# Designing an antibody Fv against a putative bacterial endonuclease

The starting design was an antibody Fv, made of heavy chain (HC) and light chain (LC) variable domains, and it had no well-defined placement on its target, a putative endonuclease from bacteria. All structures were computed, and the effect of each change was inferred from the predicted interface rather than measured.

Target sequence: MTEYQTYIVRCADGTLYTGIARDVTKRLAVHNAGDGAKYTRARRPVVLVWQSDVTDERTARRTEWYIKRLSRREKDALIDGDARVRAKIDAWLAARP

Starting design: VH: EVQLVQSGAEVKKPGASVKVSCKASGYSSTLANMHWVRQAPGQGLEWIGGIFNSRLKIFYRRKFQGRVTMTADTSTSTVYMELSSLRSEDTAVYYCARYRFSSEGKTVYWGQGTLVTVSS VL: DVQVTQSPSSLSASVGDRVTITCRSSQSIPQNYPYGGLSWYLHKPGKAPQLLIYEASRRASGVPDRFSGSGSGTDFTLTISSLQPEDFATYYCQQLNKKSSTFGQGTKVEIK

Predicted starting complex, target first:
């Protein structure tokens, strides 16, 4: 089922947090209410700064895993629409069907 | 840090075409989110078209569809806009703009503008 | 195409006044950072437009907190809580979605 998105938020301390959700808007509200992840609870408010196209859960989780390993510079390039970072994600996903 | 430098002013006759360039330089040279906007004398801002994502997908405002062509040269970080079948009402200053997105928010960079004058 | 209409077309105000400008869209505008949403710009003759608000309510870097944006769906508002001398300008709202953009016709804010 293609119901998931990978997303990135910026936390109050300037750090970035990556997750997946079926409804990113609802998930952001959960984070800001303090009912989300332990990491974001201590660093509220959080602001959405990137989200993927809708995919199945497996693809969203694999995308999340890869994004978590990117440098801050690479994450900012991804947010800005850099084709090279997106191509790296696509190649990694294709290599691990 | 992003700079957008446009080609110089043009004077054209009705029915001709004009091709305006916009060269991006600075921190990021991606052409994603490069857009063209014009302002005719005494008028507001009017969007013409733009490059919308990292795959460089291009869309135009419907009123310009069929008369405008945008192209991108990633090797030179340059976007072009060509407008054909020019009329006097196409007289305007043409701007390129680049929306930069980061974890810190959105910034918009503007070129210096290119005056295109269409007169008989 | 998405149509976007601003109100009023012009207004006169004094320094210190609270100013409200509205923007209405023919279609709902989701706030999908970084891909799209509703933005507000300040524009003075001879200068590039200045981004004030993006994603309906997020203030751009360096923009004073007297500027605020609100709204969702089709109805949006820019508020200047206490007008300053440098705020006399023309204001535009802009919608951006995945394949189009539209500017409002502008609102000129003049000194009374």
């Amino acid at each position: 089922m293609t119901e998931y998105q990978t997303y990135i938020v910026r936390c109050a301390d300037g750090t970035l947090y990556t997750g997946i959700a079926r409804d990113v808007t609802k998930r952001l509200a959960v984070h800001n209410a303090g009912d989300g992840a332990k990491y974001t609870r201590a660093r509220r408010p959080v602001v959405l700064v990137w989200q993927s196209d809708v995919t199945d859960e497996r693809t969203a989780r694999r995308t999340e895993w890869y994004i978590k390993r990117l440098s801050r510079r690479e994450k900012d390039a991804l947010i800005d629409g850099d084709a090279r970072v997106r191509a790296k994600i696509d190649a990694w996903l294709a290599a691990r069907p | 840090e992003v700079q957008l430098v446009q080609s110089g002013a043009e004077v054209k006759k009705p029915g001709a075409s004009v091709k305006v360039s916009c060269k991006a330089s600075g921190y990021s040279s991606t052409l994603a989110n490069m857009h063209w906007v014009r302002q005719a004398p005494g008028q507001g801002l009017e969007w013409i078209g733009g490059i919308f994502n990292s795959r460089l997908k291009i869309f135009y405002r419907r009123k310009f569809q069929g008369r405008v062509t945008m192209t991108a040269d990633t090797s030179t970080s340059t976007v072009y806009m060509e407008l054909s079948s020019l009329r006097s009402e196409d007289t305007a200053v043409y701007y390129c703009a680049r929306y930069r997105f980061s974890s810190e928010g959105k910034t918009v960079y503007w070129g210096q503008g290119t005056l295109v004058t269409v007169s008989s | 195409d998405v149509q976007v209409t601003q109100s009023p077309s012009s207004l006169s105000a004094s320094v210190g006044d609270r100013v409200t400008i509205t923007c209405r869209s023919s279609q709902s505008i989701p706030q999908n950072y970084p891909y799209g949403g509703l933005s507000w710009y300040l524009h003075k003759p001879g200068k590039a437009p200045q981004l004030l608000i993006y994603e309906a309510s997020r203030r751009a870097s360096g923009v004073p907190d007297r500027f605020s944006g609100s709204g969702s769906g089709t109805d949006f508002t820019l508020t200047i809580s206490s007008l300053q001398p440098e705020d006399f300008a023309t204001y535009y709202c802009q919608q951006l979605n995945k394949k189009s953009s539209t500017f409002g016709q502008g609102t000129k804010v003049e000194i009374k």

Residues are numbered sequentially along each chain, not by an antibody scheme. Each mutant was built on and compared with the baseline, meaning the best design up to that point.

## 1. HC A32Q + HC S103L

This mutant was predicted to bind worse than the starting design. It lengthened HC Ala32 in CDR-H1 to a polar glutamine and replaced the small HC Ser103 in CDR-H3 with a hydrophobic leucine. Neither design could be placed reliably on the target, so no contacts explained the difference. The starting design remained the baseline.

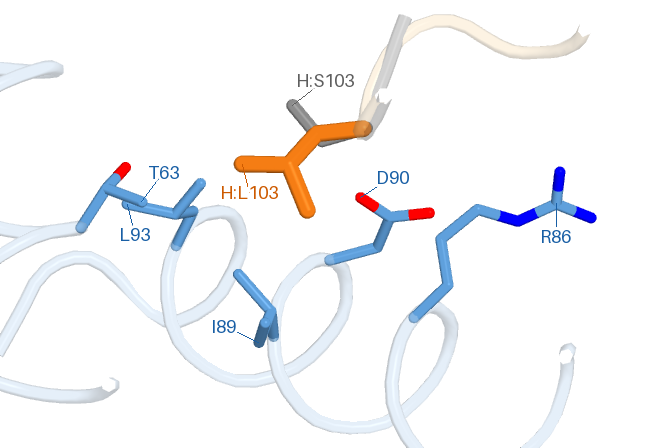
HC S103L, with the old binder overlaid on the new pose, the old side chain in gray, the new one in orange, and target Thr63, Arg86, Ile89, Asp90 and Leu93 in blue. Only one of the repeated predictions is pictured each time, with dashes for its possible hydrogen bonds; only those that persist from model to model count as bonds in the text.

## 2. HC S102A + HC S103T + HC E104Y

Computed binding went down with these three adjacent CDR-H3 changes. They removed a hydroxyl at position 102, added a branch at 103 and exchanged a negative charge for an aromatic ring at 104. The placement stayed too uncertain to suggest a cause, and the changes were dropped.

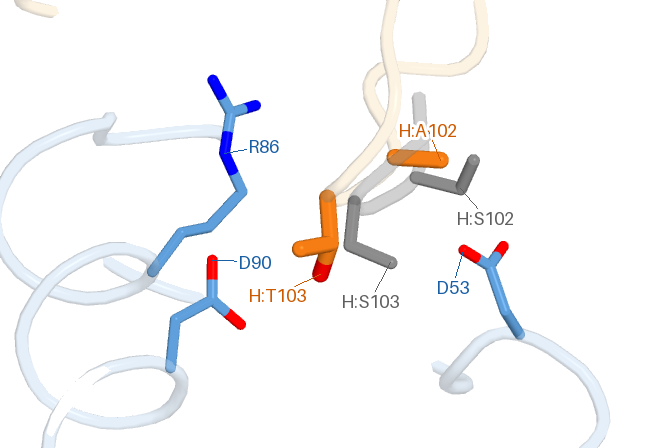
HC S102A + HC S103T near target Asp53, Arg86 and Asp90, with the old binder overlaid on the new pose.

## 3. HC N53D + LC S100T

The mutant was expected to be a stronger binder, and it became the baseline. The Fv now took up a defined position, although neither HC Asp53 in CDR-H2 nor LC Thr100 in CDR-L3 touched the target consistently. The added charge or methyl group may have acted through loop shape, but direct contacts did not explain the gain.

In this pose, CDR-H3 lay against the target helix carrying Arg72, Asp76, Ile79 and Asp80. CDR-L1 sat beside the target strand running from Leu48 to Gln51.

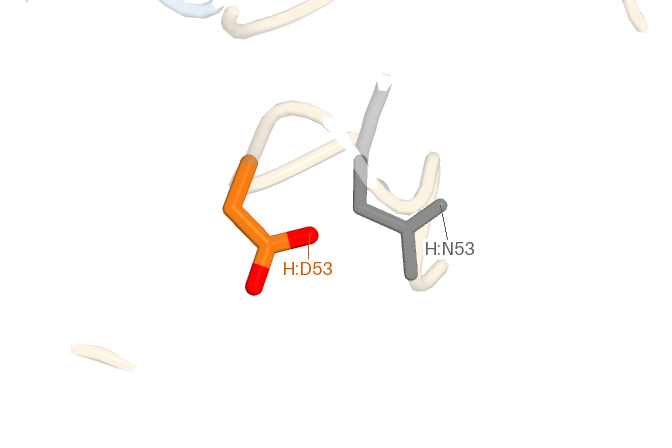
HC N53D, with no target residue near enough to be drawn.

## 4. HC A32F + HC G105S

This pair was predicted to destabilize the complex greatly. In the baseline, HC Ala32 grazed target Asp80 and Gly81, while HC Gly105 just reached target Arg10. With both enlarged, the Fv lost its defined position. A phenyl ring may have crowded the end of the target helix, or CDR-H3 may have needed the backbone freedom of glycine. Neither change was kept.

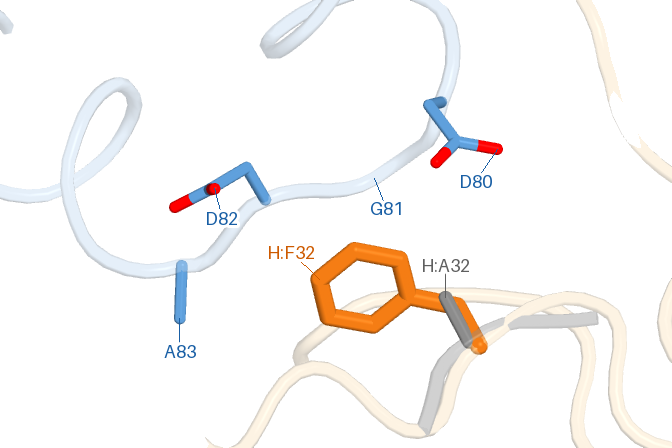
HC A32F overlaid on the baseline pose, beside target Asp80, Gly81, Asp82 and Ala83.

## 5. HC F101L + HC S103Y + LC P34I

Computed binding fell sharply, and the baseline stood. HC Phe101 had rested against target Ile79 and hydrogen bonded through its backbone to target Asp80. HC Ser103 had touched target Leu16 and formed hydrogen bonds with target Arg72 and Asp76. LC Pro34 in CDR-L1 had only brushed target Leu48, Val49 and Trp50.

The mutant had no dependable pose. Removing an aromatic ring at HC 101 or forcing one into the polar site at HC 103 could have disturbed CDR-H3, but the effects of the three changes could not be separated.

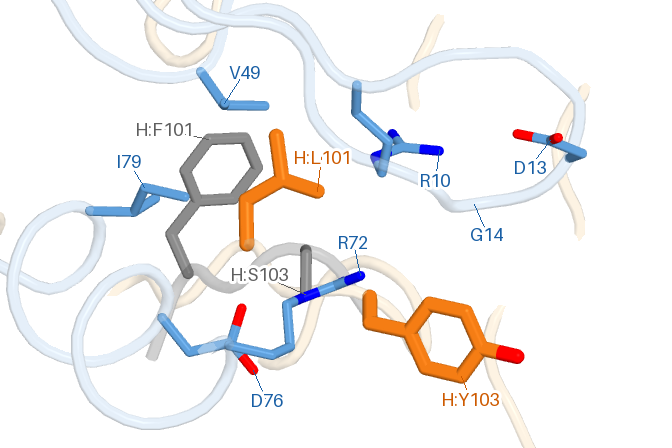
HC F101L + HC S103Y with target residues including Arg10, Val49, Arg72, Asp76 and Ile79.

## 6. HC S103K + LC R58K

The mutant was predicted to bind much more weakly and was set aside. Lysine replaced the serine that had hydrogen bonded to target Arg72 and Asp76, bringing a long, positive side chain to a site near target Arg10 and Arg72. In CDR-L2, the swap at LC Arg58 retained a positive charge that had already been close to target Arg10. No reliable pose emerged, so crowding and repulsion at HC 103 were only plausible causes.

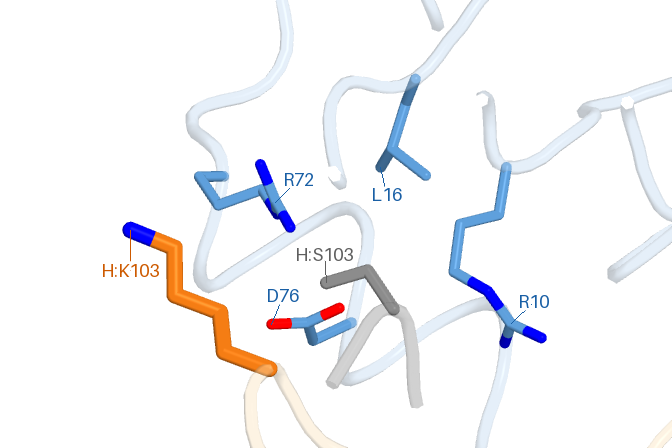
HC S103K overlaid on the baseline pose, among target Arg10, Leu16, Arg72 and Asp76.

## 7. HC A32D + HC R98N

A far weaker binder was expected from this combination. HC Arg98, at the base of CDR-H3, had formed a salt bridge with target Asp80, which a short, neutral asparagine could not reproduce. HC A32D also put a negative charge at a position bordering that same aspartate. Both changes probably made the surface less suited to this acidic spot. The Fv no longer settled on the target, and the baseline was retained.

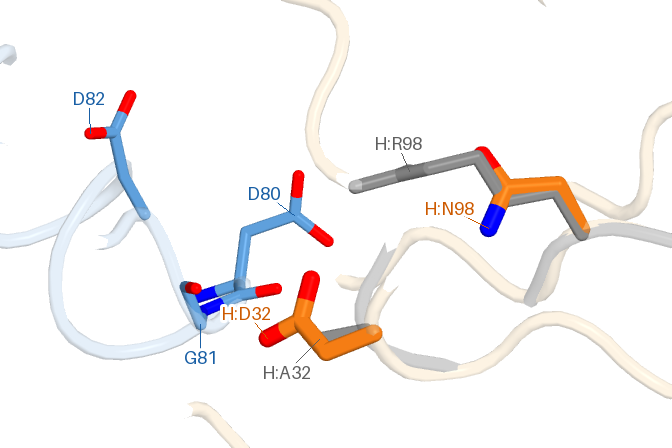
HC A32D + HC R98N overlaid on the baseline pose, near target Asp80, Gly81 and Asp82.

## 8. HC S54T + HC F101E

This mutant was predicted to bind much worse, so it was not carried forward. HC Ser54 in CDR-H2 had lain against target Gly81, and HC Phe101 against target Ile79. Afterward, the placement was too uncertain to assign contacts. A charged glutamate is a poor partner for isoleucine, which offered one explanation, although the extra methyl group of threonine may also have mattered.

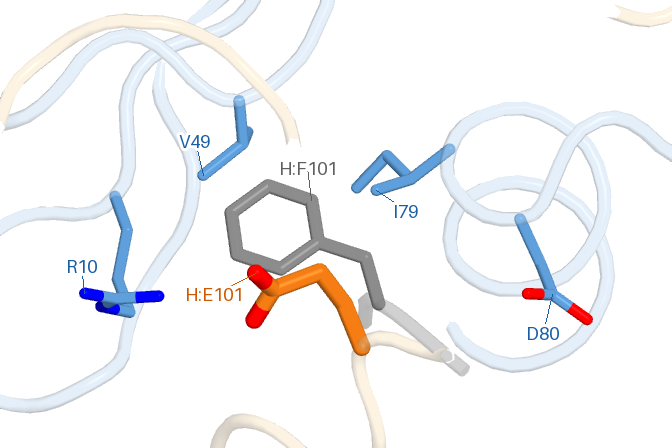
HC F101E overlaid on the baseline pose, with target Arg10, Val49, Ile79 and Asp80.

## 9. HC R55K + HC F101M

These changes were predicted to destabilize the complex severely, and both were discarded. HC Arg55 in CDR-H2 had made a salt bridge with target Asp53. Lysine preserved its charge, and methionine preserved the hydrophobic character of HC Phe101, yet the defined pose disappeared.

Leucine, glutamate and methionine at HC 101 had now all accompanied large losses. This suggested that target Ile79 favored a flat, rigid ring, though none of those changes was tested alone.

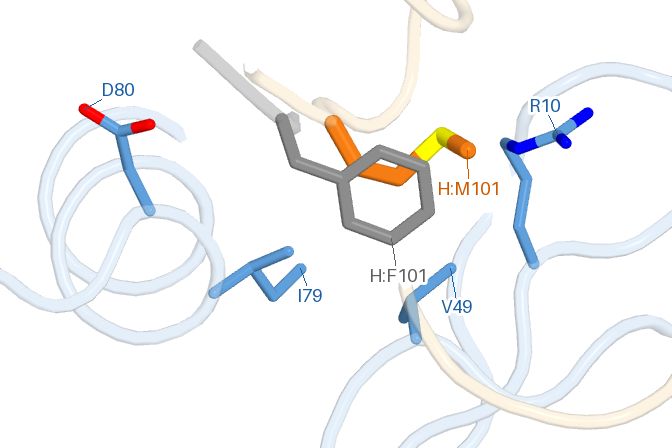
HC F101M beside target Arg10, Val49, Ile79 and Asp80.

## 10. LC P34I + LC K98Q

Computed binding went up substantially, making this mutant the baseline. Where proline had made only glancing contact, LC Ile34 packed against target Leu48, Val49, Trp50 and Gln51. Its neighbor LC Tyr33 gained a backbone hydrogen bond with target Leu48, a hydrogen bond to target Arg10 and contact with target Ile79. In CDR-L3, LC Lys98 had skimmed target Gln51, whereas glutamine made no lasting contact.

The gain came despite the loss of the backbone-to-backbone bond between HC Phe101 and target Asp80, and of a salt bridge between HC Glu104 and target Arg72. Replacing the constrained proline may have let CDR-L1 lie along the hydrophobic target strand, although LC K98Q could have contributed. LC P34I had also appeared in mutant 5, where the CDR-H3 changes may have masked any benefit.

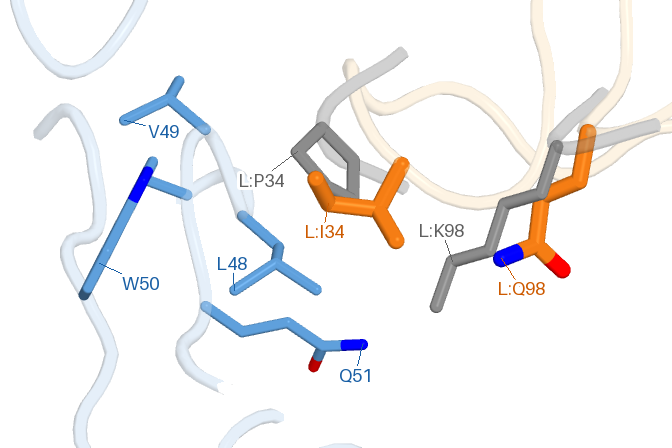
LC P34I + LC K98Q with target Leu48, Val49, Trp50 and Gln51.

## 11. HC I58T + HC K106I + LC N32F

The mutant was predicted to bind more tightly, and all three changes entered the baseline. LC Asn32 had touched target Leu48. Phenylalanine instead reached a hydrophobic patch formed by target Leu28, Pro45 and Val47, while its backbone hydrogen bonded to that of target Leu48.

The surrounding contacts shifted too. LC Ile34 gained a backbone bond with target Leu48. LC Tyr33 traded its own backbone bond to that residue for packing, and let go of target Arg10 and Val49. HC Ser29 picked up a hydrogen bond to target Arg84. HC positions 58 and 106 made no consistent contact before or after, so LC Phe32 was the likeliest contributor, though it was not isolated.

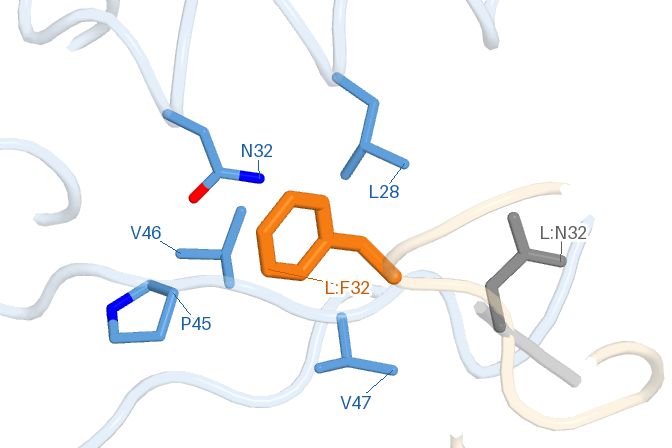
LC N32F near target Leu28, Asn32, Pro45, Val46 and Val47, with the old binder overlaid on the new pose.

## 12. HC S102D + LC I34Q

This mutant was expected to be a much weaker binder and was dropped. HC Ser102 had sat against target Asp76, where another aspartate would probably be repelled. LC Ile34 had packed against target Val49, a nonpolar surface less suited to glutamine. The mutant could not be positioned with confidence, and either mismatch could have been responsible.

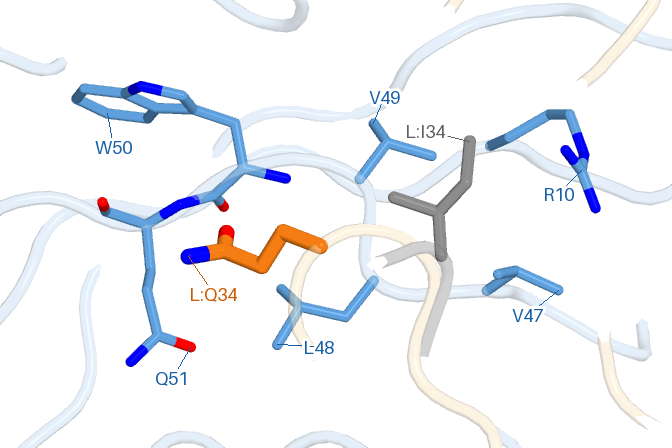
LC I34Q overlaid on the baseline pose, with target Arg10 and the strand from Val47 to Gln51.

## 13. HC S103H + LC R58E

Computed binding declined, leaving the baseline in place. HC His103 preserved much of the role of serine, touching target Leu16 and hydrogen bonding to target Arg72 and Asp76, but its backbone no longer bonded to target Arg10.

LC R58E removed a positive charge from beside target Arg10, which might have seemed helpful. However, LC Arg58 had also packed against that residue, and glutamate formed neither a salt bridge nor any other stable contact. The lost interactions around target Arg10 may have outweighed the relief from repulsion.

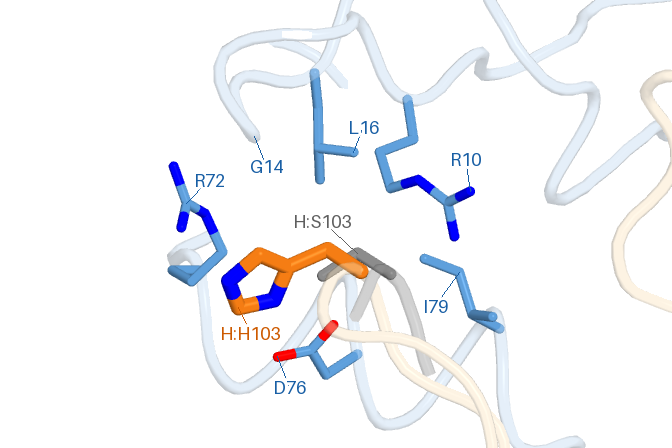
HC S103H with target Arg10, Gly14, Leu16, Arg72, Asp76 and Ile79.

## 14. HC S102L + LC F32M + LC Y33M

The mutant was predicted to bind far worse and was not kept. LC Met32 held the backbone bond with target Leu48 but lost the packing against target Leu28, Pro45 and Val47. LC Met33 still touched target Leu48, while LC Tyr35 lost its hydrogen bond to the backbone of target Val49.

In CDR-H3, HC Leu102 contacted target Asp80 instead of Asp76, and HC Ser103 lost its backbone bond to target Asp76. The bond from HC Ser29 to target Arg84 also went. New contacts from HC Arg98 and HC Arg100 to target Asp80 apparently could not offset the disruption in both chains.

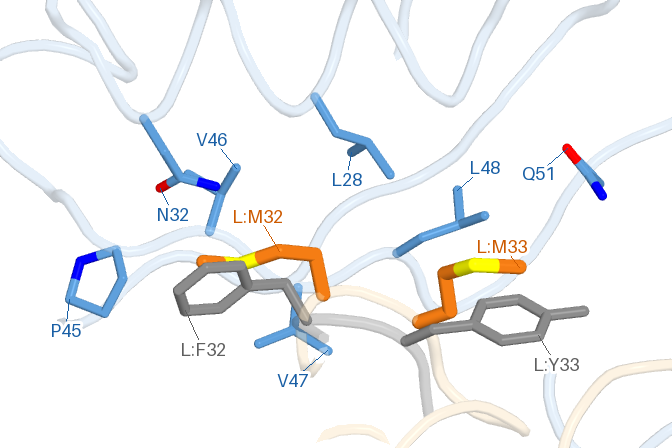
LC F32M + LC Y33M with target residues including Leu28, Pro45, Val47 and Leu48.

## 15. HC R55K + LC I34Y

Weaker binding was predicted for this pair, so the baseline stayed. Like arginine, HC Lys55 formed a salt bridge with target Asp53 and lay close to the positive target Arg86. LC Tyr34 retained the backbone bond with target Leu48 but no longer packed against target Val49. Next door, LC Tyr35 lost its bond to the target Val49 backbone and its packing against target Ile79.

Contacts appeared between HC Asn33 and target Asp80, LC Phe32 and target Asn32, and LC Tyr33 and target Thr25. Even so, the bulky ring at LC 34 probably fitted the strand less well than isoleucine.

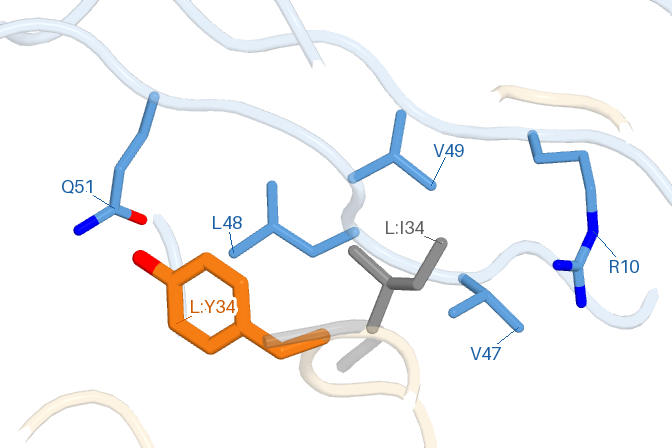
LC I34Y beside target Arg10, Val47, Leu48, Val49 and Gln51.

## 16. HC T30S + LC I34A

These changes were predicted to destabilize the complex and were left behind. Both smaller residues preserved their contacts: HC Ser30 bonded to the backbone of target Gly81, and LC Ala34 bonded with target Leu48 and touched target Val49. Their neighbors shifted, however. HC Ser29 lost its bond to target Arg84 and LC Tyr35 its packing against target Ile79, while LC Phe32 gained contact with target Asn32. Isoleucine may have supported CDR-L1 better than alanine, but the HC change could have shared in the loss.

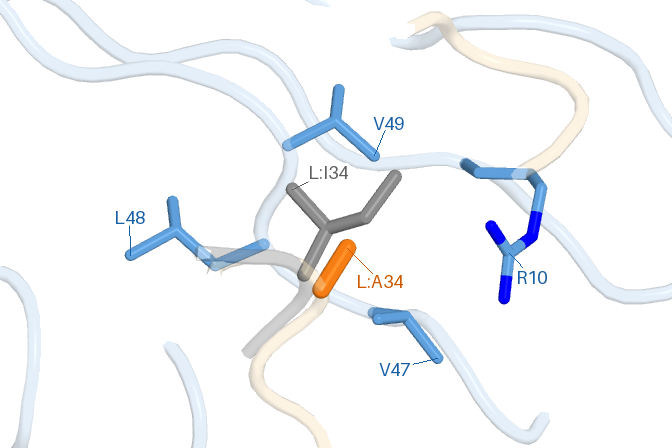
LC I34A beside target Arg10, Val47, Leu48 and Val49.

## 17. HC A32G + HC L56R + LC T100S

Computed binding was essentially unchanged, and the baseline was kept. HC Gly32 gave up the faint contact that alanine had made with target Asp80 and Gly81. HC 56 and LC 100 had no persistent target contact in either form. The bond from HC Ser29 to target Arg84 and the packing of HC Ser54 against target Gly81 both vanished, suggesting that they contributed little. Returning LC 100 to serine also had no evident cost in this combination.

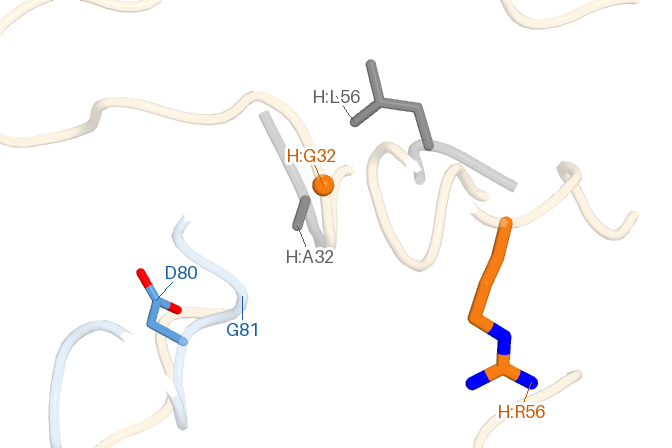
HC A32G + HC L56R with target Asp80 and Gly81.

## The final design

The best design overall was mutant 11, which carried HC N53D + HC I58T + HC K106I + LC N32F + LC P34I + LC K98Q + LC S100T. It was predicted to bind far better than the starting design, with a confidently modelled interface.

Final sequence: VH: EVQLVQSGAEVKKPGASVKVSCKASGYSSTLANMHWVRQAPGQGLEWIGGIFDSRLKTFYRRKFQGRVTMTADTSTSTVYMELSSLRSEDTAVYYCARYRFSSEGITVYWGQGTLVTVSS VL: DVQVTQSPSSLSASVGDRVTITCRSSQSIPQFYIYGGLSWYLHKPGKAPQLLIYEASRRASGVPDRFSGSGSGTDFTLTISSLQPEDFATYYCQQLNQKTSTFGQGTKVEIK

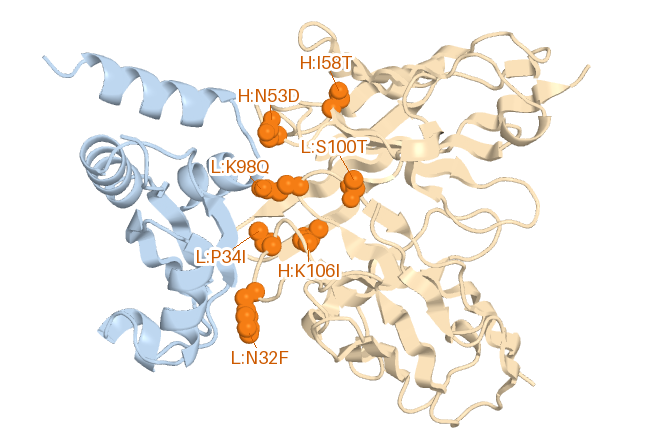
The final complex, with the target in pale blue, the binder in pale orange and the side chains that differ from the start as orange spheres.

## What the predictions favored

Because changes always came in groups, the preferences at single positions were inferences. Along the target strand, the predictions favored a hydrophobic CDR-L1 whose backbone paired with target Leu48. Phenylalanine at LC 32 covered target Leu28, Pro45 and Val47, isoleucine at LC 34 met target Val49, and LC Tyr35 spanned target Val49 and Ile79. Nearby, target Arg10 formed a salt bridge with LC Glu55 and packed against LC Arg58.

At the target helix, the predictions favored the original CDR-H3 contact residues: a positive HC Arg98 for target Asp80, an aromatic HC Phe101 for target Ile79, and small, polar serines at HC 102 and 103 around target Asp76. HC Thr30 added a hydrogen bond to target Gly81, and HC Arg55 a salt bridge with target Asp53.

The predictions argued against bulky or acidic residues at HC 32, negative charge facing target Asp76 or Asp80, larger side chains at HC 102 and 103, and loss of the rings at HC 101 or LC 32. At LC 34, designs with proline, glutamine, tyrosine or alanine all fell short of those carried forward with a branched, nonpolar isoleucine.